The binder covers a patch of Methanofollis acylphosphatase where a helix lies beside a strand rich in acidic residues. This surface offers charged side chains, nonpolar side chains and backbone groups able to form hydrogen bonds. The binder is a nanobody (VHH), and both chains are numbered sequentially. All structures are computed models, and the binding outcomes drawn from them are predictions rather than measurements.

Target sequence: MKTIRVRVTGKVQHVGFRACTRKIATTLGIGGAVRNLQNGTVEIDATGDDAVLEKFLGMIYTCPRVVIRDLEIEDLPLSRYAEFSICRETGQ

Starting nanobody: QVQLVETGGGLVQPGGSLRLSCTASGFLFGFHRMNWVRQAPGKGLEWLSSINNNGGNITYADSVKGRFTISRDNAKNTLYLQMNSLQPDDTAVYFCARGTLVGDRLIMDYWGQGTQVTVSS

In silico complex, binder last:
């Protein structure tokens, strides 16, 4: 069980990516959050076992209308989430 | 436990070539950015090259551009550095490192033990 932060670059905002990510995470039982950042990227925090997180990462590439050009992963201190949510910062 | 093990170093004459390998275990190699860094005797660390998780978004330090080629094979959990036209100034311990880009800053969190490359007549 670990928590990761994933920064996703590409055609990833305003194309349904956050909703697709939430659906995948919920199906897999992953807790966390997804949000758009002002620089045009998407940030995902996700907590789960390694095998489940690997499947999650593979599945987000299949979201329709989404083009992932770059993916950056950072390990974070373990955090637990009751669900996977879409976070709205200012105006999102 | 993250492990990175470099191999392929050795003694080579000026103008020669070497291919370094870095075998990874203990993490999801195919989803992480990987890097090569070297440390020449008595000097600090010098970043050389970076490659994203899919084998793209490749960058090089000016000192090695055109002579060194980074690549990866995710099926084998292995990172490579092809080094051509080696010169005495390339003598160093070469490390592979796992990292991530935060903005335009590269943060490297796990390192191998390094492999020695010596370029000498």

Each mutant is made from, and compared with, the best design so far, called the template.

## L101K

If L101K were made in CDR3, binding would probably be severely compromised. The backbone of L101 hydrogen bonds to target E72, whereas the mutant cannot be placed reliably on the target. Lysine might seem suited to an acidic strand, but complementary charge is apparently insufficient here.

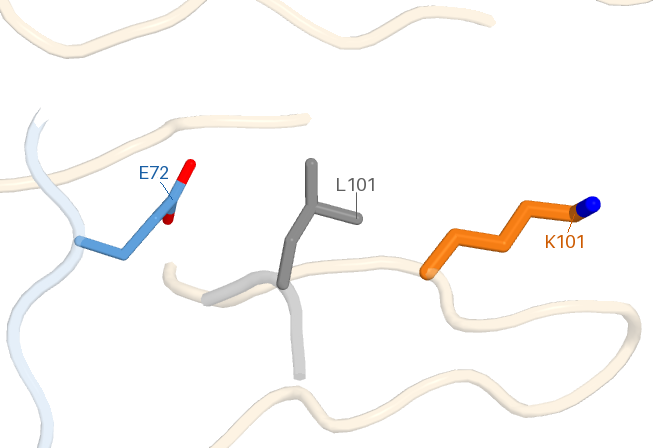
L101K is overlaid on the template's pose near target E72, with the old side chain gray, the new one orange and target residues blue. These views use one predicted model apiece and draw its polar contacts as dashes; the text goes by what most predictions agree on, which may be fewer bonds.

## R98K

There is reason to expect that R98K, at the base of CDR3, strengthens binding. The salt bridge to target D75 disappears, as do the hydrogen bonds from binder T100 and L101 to target E72. In exchange, binder N52 and T100 bond to the target backbone at R69 and I73, respectively, and binder F31 meets target G58. Binder D109 also no longer sits near the like-charged D75. Lysine makes no lasting contact itself, so the benefit may come from this rearrangement. R98K enters the template.

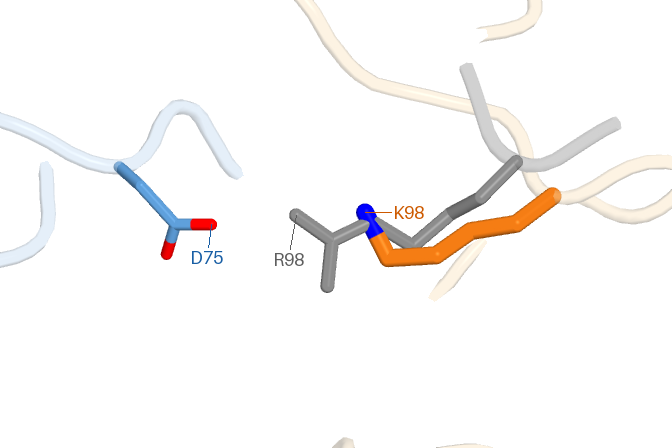
R98K is shown beside target D75.

## N52E and T100M

The form carrying N52E in CDR2 and T100M in CDR3 is predicted to grip the target far less tightly. In the template, both positions hydrogen bond to the target backbone, and N52 also bonds to target D70. The mutant has no dependable model. Glutamate may repel D70, and methionine lacks threonine's hydroxyl, but their effects cannot be separated.

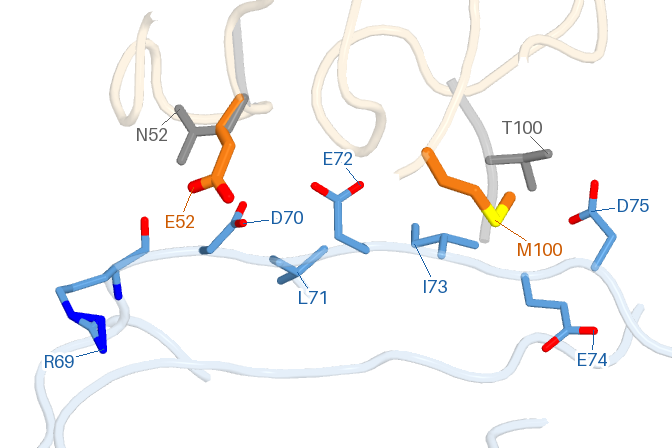
N52E and T100M are overlaid on the template's pose along target residues R69 to D75.

## T100N

What T100N produces, by prediction, is much weaker binding. T100 bonds to the backbone of target I73, while the asparagine mutant finds no convincing position. Both side chains are polar, which suggests that shape and reach also matter.

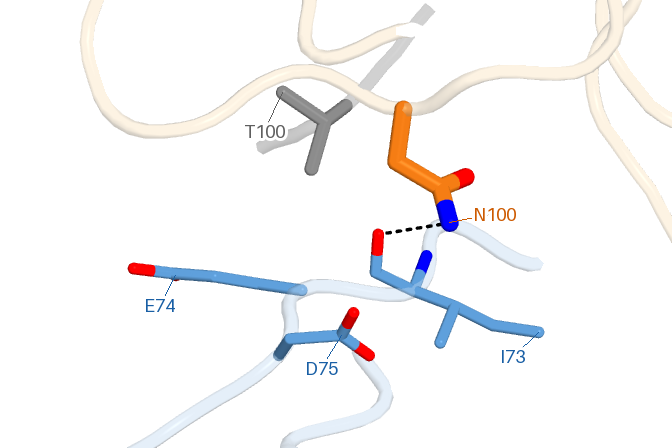
T100N is shown with target I73, E74 and D75.

## T100K

When T100K is introduced, the modeled complex is weaker. Lysine gives up the bond to target I73 and only grazes I73 and D75, while binder D109 again approaches the negative charge of D75. A long, flexible cation seems a poor substitute for a short, well-placed hydrogen bonding group.

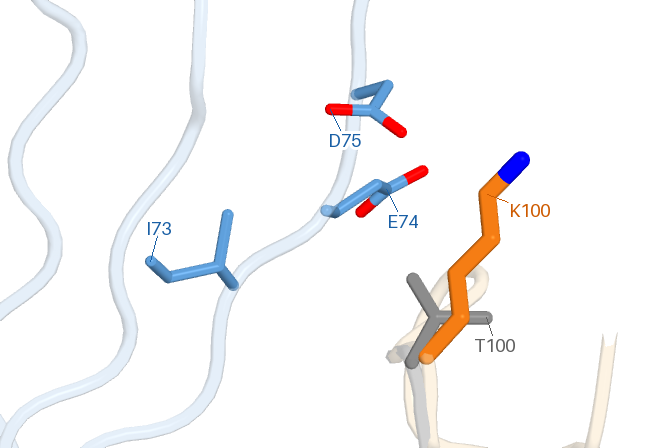
T100K is shown with target I73, E74 and D75.

## N53R

For the binder carrying N53R in CDR2, the computed association is strongly disfavored relative to the template. Arginine keeps the hydrogen bond to target Y61 and adds packing against Y61 and L71, and binder K98 gains a salt bridge to target D75. However, binder F31 shifts from target G58 to I73, and binder N52 loses its bond to the target R69 backbone. The added bulk may displace its neighbors.

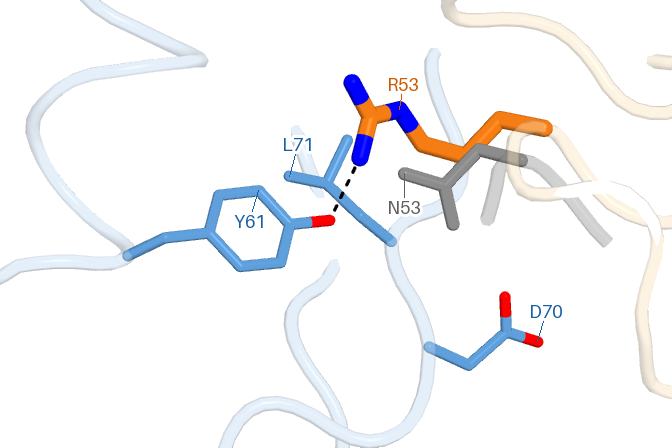
N53R is shown with target Y61, D70 and L71.

## N52G and N53S

If N52G and N53S were made together, binding would probably suffer greatly. The two asparagines hydrogen bond to target R69, D70 and Y61, and without them the binder's placement is uncertain. Glycine has no side chain and serine may fall short, although neither can be blamed individually.

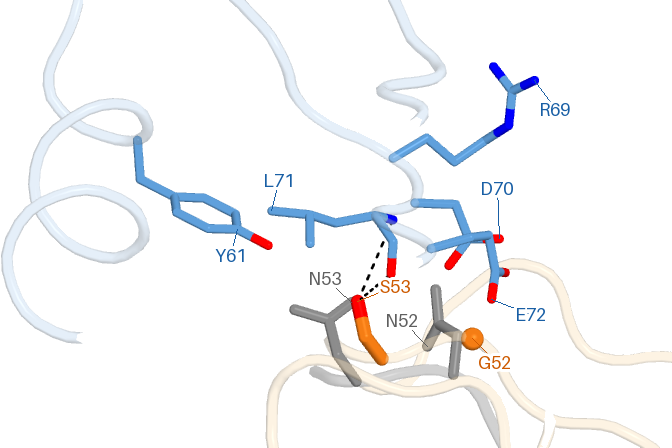
N52G and N53S are shown with target Y61 and R69 to E72.

## H32R

There is reason to expect that H32R in CDR1 makes binding much stronger. Histidine simply rests against target I73. Arginine retains that packing, hydrogen bonds to the I73 backbone and forms a salt bridge with target D75. In CDR3, L101 gains contact with target I73 and E74, and the G103 backbone bonds to E74. Arginine's length and multiple hydrogen bond donors appear to suit this acidic strand, outweighing its proximity to the positive target K2. H32R joins the template.

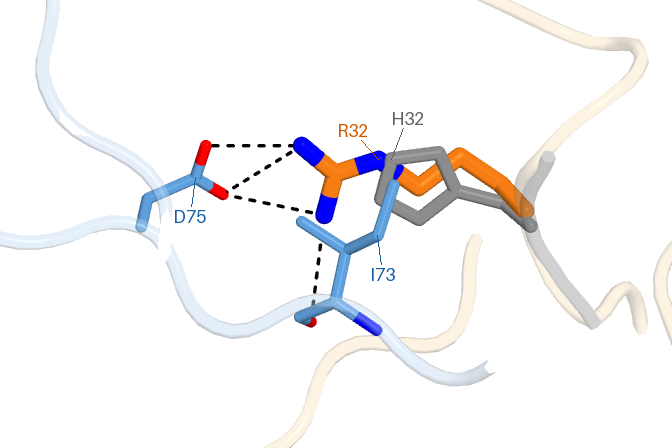
H32R is shown with target I73 and D75.

## N57I and D104E

The form carrying N57I in CDR2 and D104E in CDR3 is expected to hold the target more tightly. N57 has no persistent contact in the template, whereas isoleucine lies against target D70. Either acid at binder position 104 forms a salt bridge with target R7, and binder L101 loses its packing against target I73. The new isoleucine contact is a plausible contributor, though this mutant does not isolate it. Both mutations are carried forward.

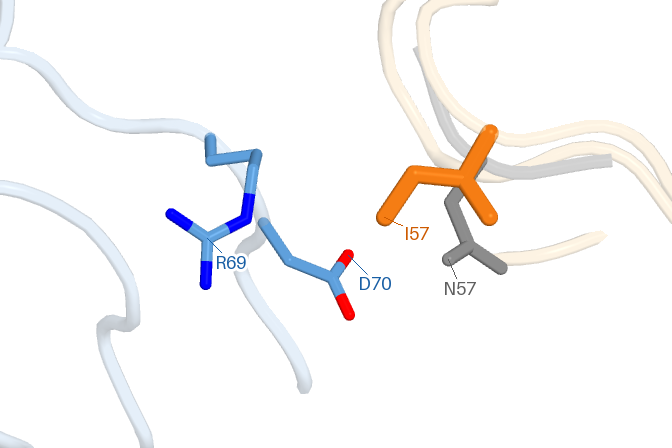
N57I is shown with target R69 and D70.

## I57F and L106V

What I57F and L106V produce together is weaker predicted binding. Phenylalanine only brushes target D70, so a larger side chain does not ensure better packing. In CDR3, valine preserves leucine's contact with target E72, but G103 loses its bond to target E74. Either mutation could be responsible.

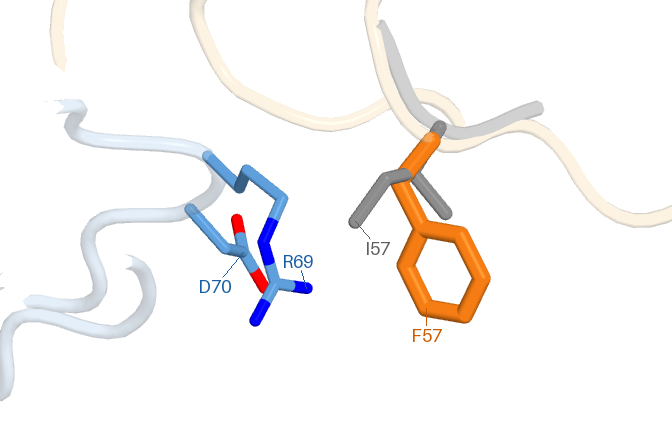
I57F is shown with target R69 and D70.

## E104D

When E104D is introduced, the modeled complex is about as tight as before. Both acids pair with target R7, so side chain length seems unimportant here. This reversal also points to N57I as the source of the earlier paired gain. The template keeps E104.

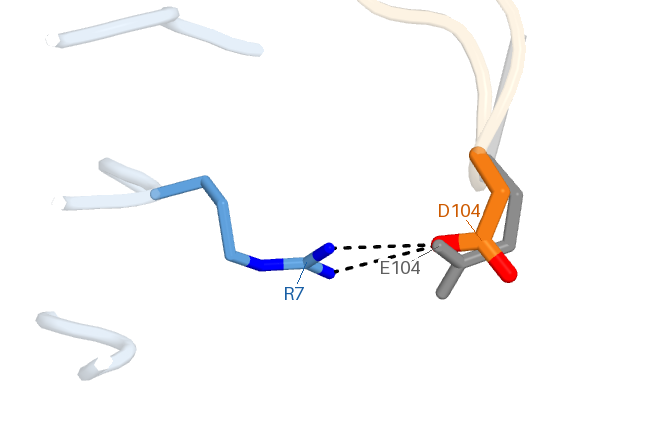
E104D is shown beside target R7.

## G103L

For the binder carrying G103L, predicted association is disfavored relative to the template. The glycine backbone hydrogen bonds to target E74, which leucine scarcely contacts. Glycine may permit a CDR3 conformation that a bulky residue adopts less readily.

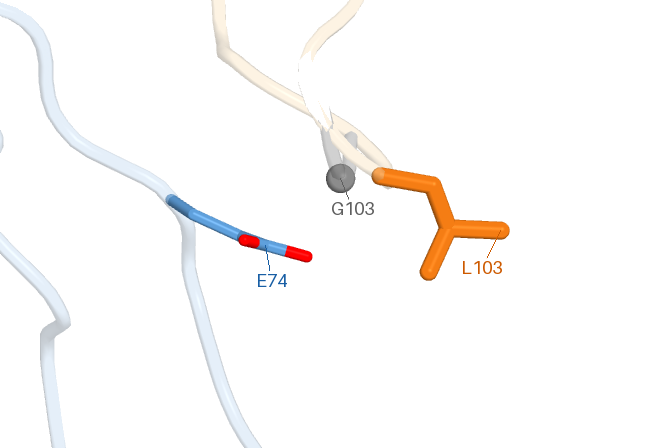
G103L is shown beside target E74.

## K98R

If K98R were made, binding would probably be essentially untouched. Lysine hardly reaches target D75, and arginine restores the salt bridge. Meanwhile, binder L101 and G103 lose their contacts with target E74, and L101 meets target R7. These changes may cancel, suggesting that lysine's earlier advantage depends on the surrounding sequence. K98 stays.

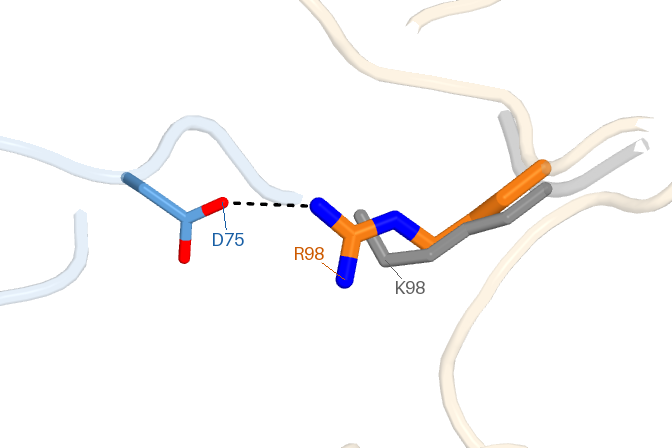
K98R is shown beside target D75.

## N52W

There is reason to expect that N52W makes binding far weaker. Asparagine bonds to target D70 and the R69 backbone, whereas tryptophan yields no trustworthy arrangement of the complex. Its large ring probably cannot reproduce that compact polar fit.

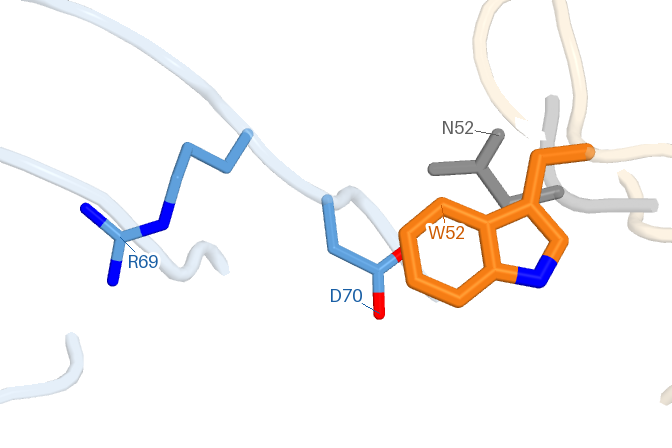
N52W is shown with target R69 and D70.

## N52H

The N52H form is predicted to grip the target much less tightly. Histidine bonds to and lies against target D70 but loses the R69 backbone bond, and binder F31 leaves target G58. New contacts from binder L28 to target D50 and binder K98 to target D75 do not compensate. Asparagine's value may lie in engaging both its partners at once.

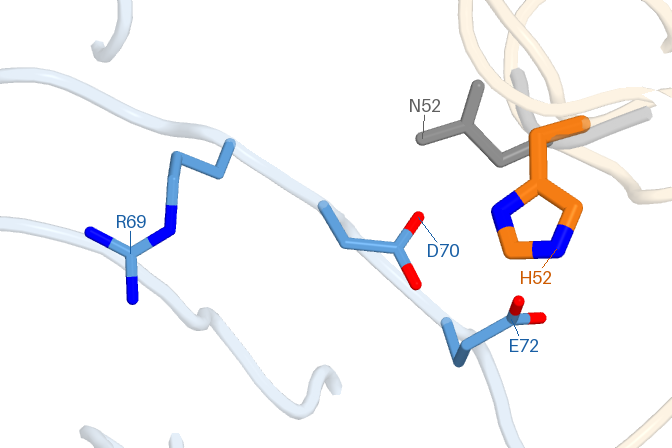
N52H is shown with target R69, D70 and E72.

## F31R

What F31R produces in the model is far weaker binding. This CDR1 phenylalanine nestles against target L57, G58 and L71. Arginine retains only L57 of these and forms a salt bridge with target E54. Although binder K98 also pairs with target D75, binder R32, N52 and L101 all lose hydrogen bonds to the target backbone. The ring may be a nonpolar anchor that keeps the loops aligned with the strand.

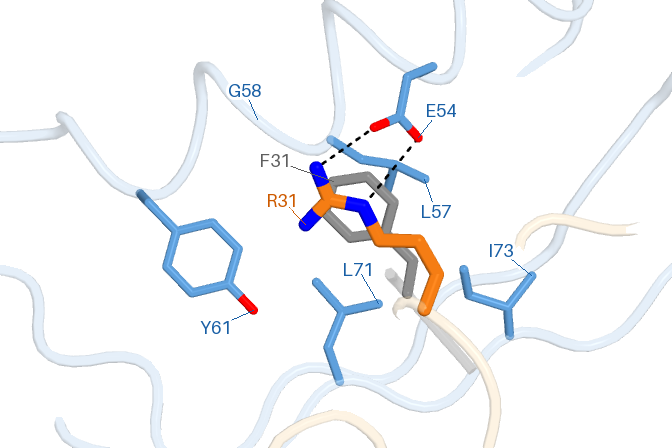
F31R is shown with target E54, L57, G58, Y61, L71 and I73.

## L28F

When L28F is introduced in CDR1, predicted binding is little different. Leucine contacts target E54, while phenylalanine also reaches target K2, D50, L53 and L57. The contacts do not explain why this broader packing brings no gain. L28 is retained.

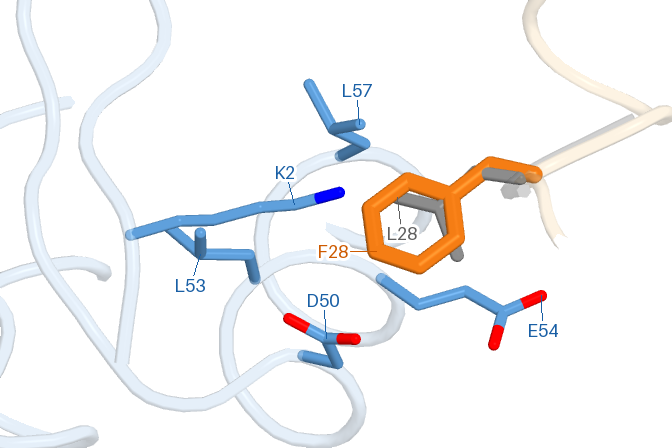
L28F is shown with target K2, D50, L53, E54 and L57.

## The resulting interface

The best design carries H32R, N57I, R98K and D104E, and is predicted to bind far better than the starting nanobody.

Its sequence is: QVQLVETGGGLVQPGGSLRLSCTASGFLFGFRRMNWVRQAPGKGLEWLSSINNNGGIITYADSVKGRFTISRDNAKNTLYLQMNSLQPDDTAVYFCAKGTLVGERLIMDYWGQGTQVTVSS

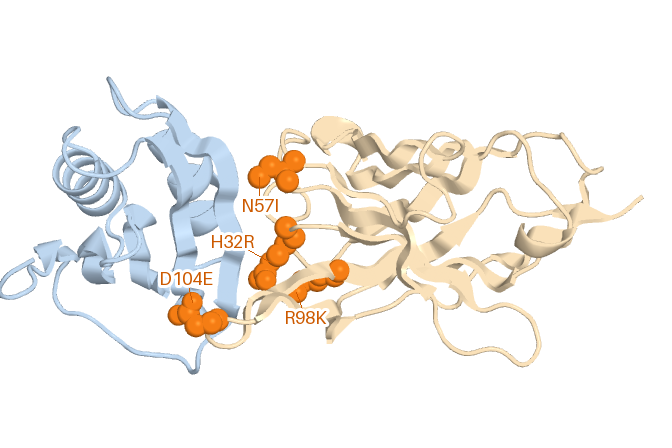
The final complex is shown with the target pale blue, the binder pale orange and side chains that differ from the start as orange spheres.

The predictions favor a binder that hydrogen bonds to the backbone of the target strand, through N52 at target R69 and through R32, T100 and L101 at target I73. Around this core, they favor an aromatic F31 against the helix, a compact polar N53 at target Y61, a branched nonpolar I57 at target D70, and glycine at binder position 103. Binder R32 and R33 complement the strand's acids, and either acid at binder position 104 serves target R7. Binder positions 28 and 98 tolerate the conservative exchanges tested in the final template.

The predictions disfavor replacing binder N52 or T100, enlarging G103, or introducing long cations at positions 31, 53, 100 and 101. On this acidic surface, added positive charge is expected to help where it preserves the nonpolar anchor and the hydrogen bonds to the target backbone.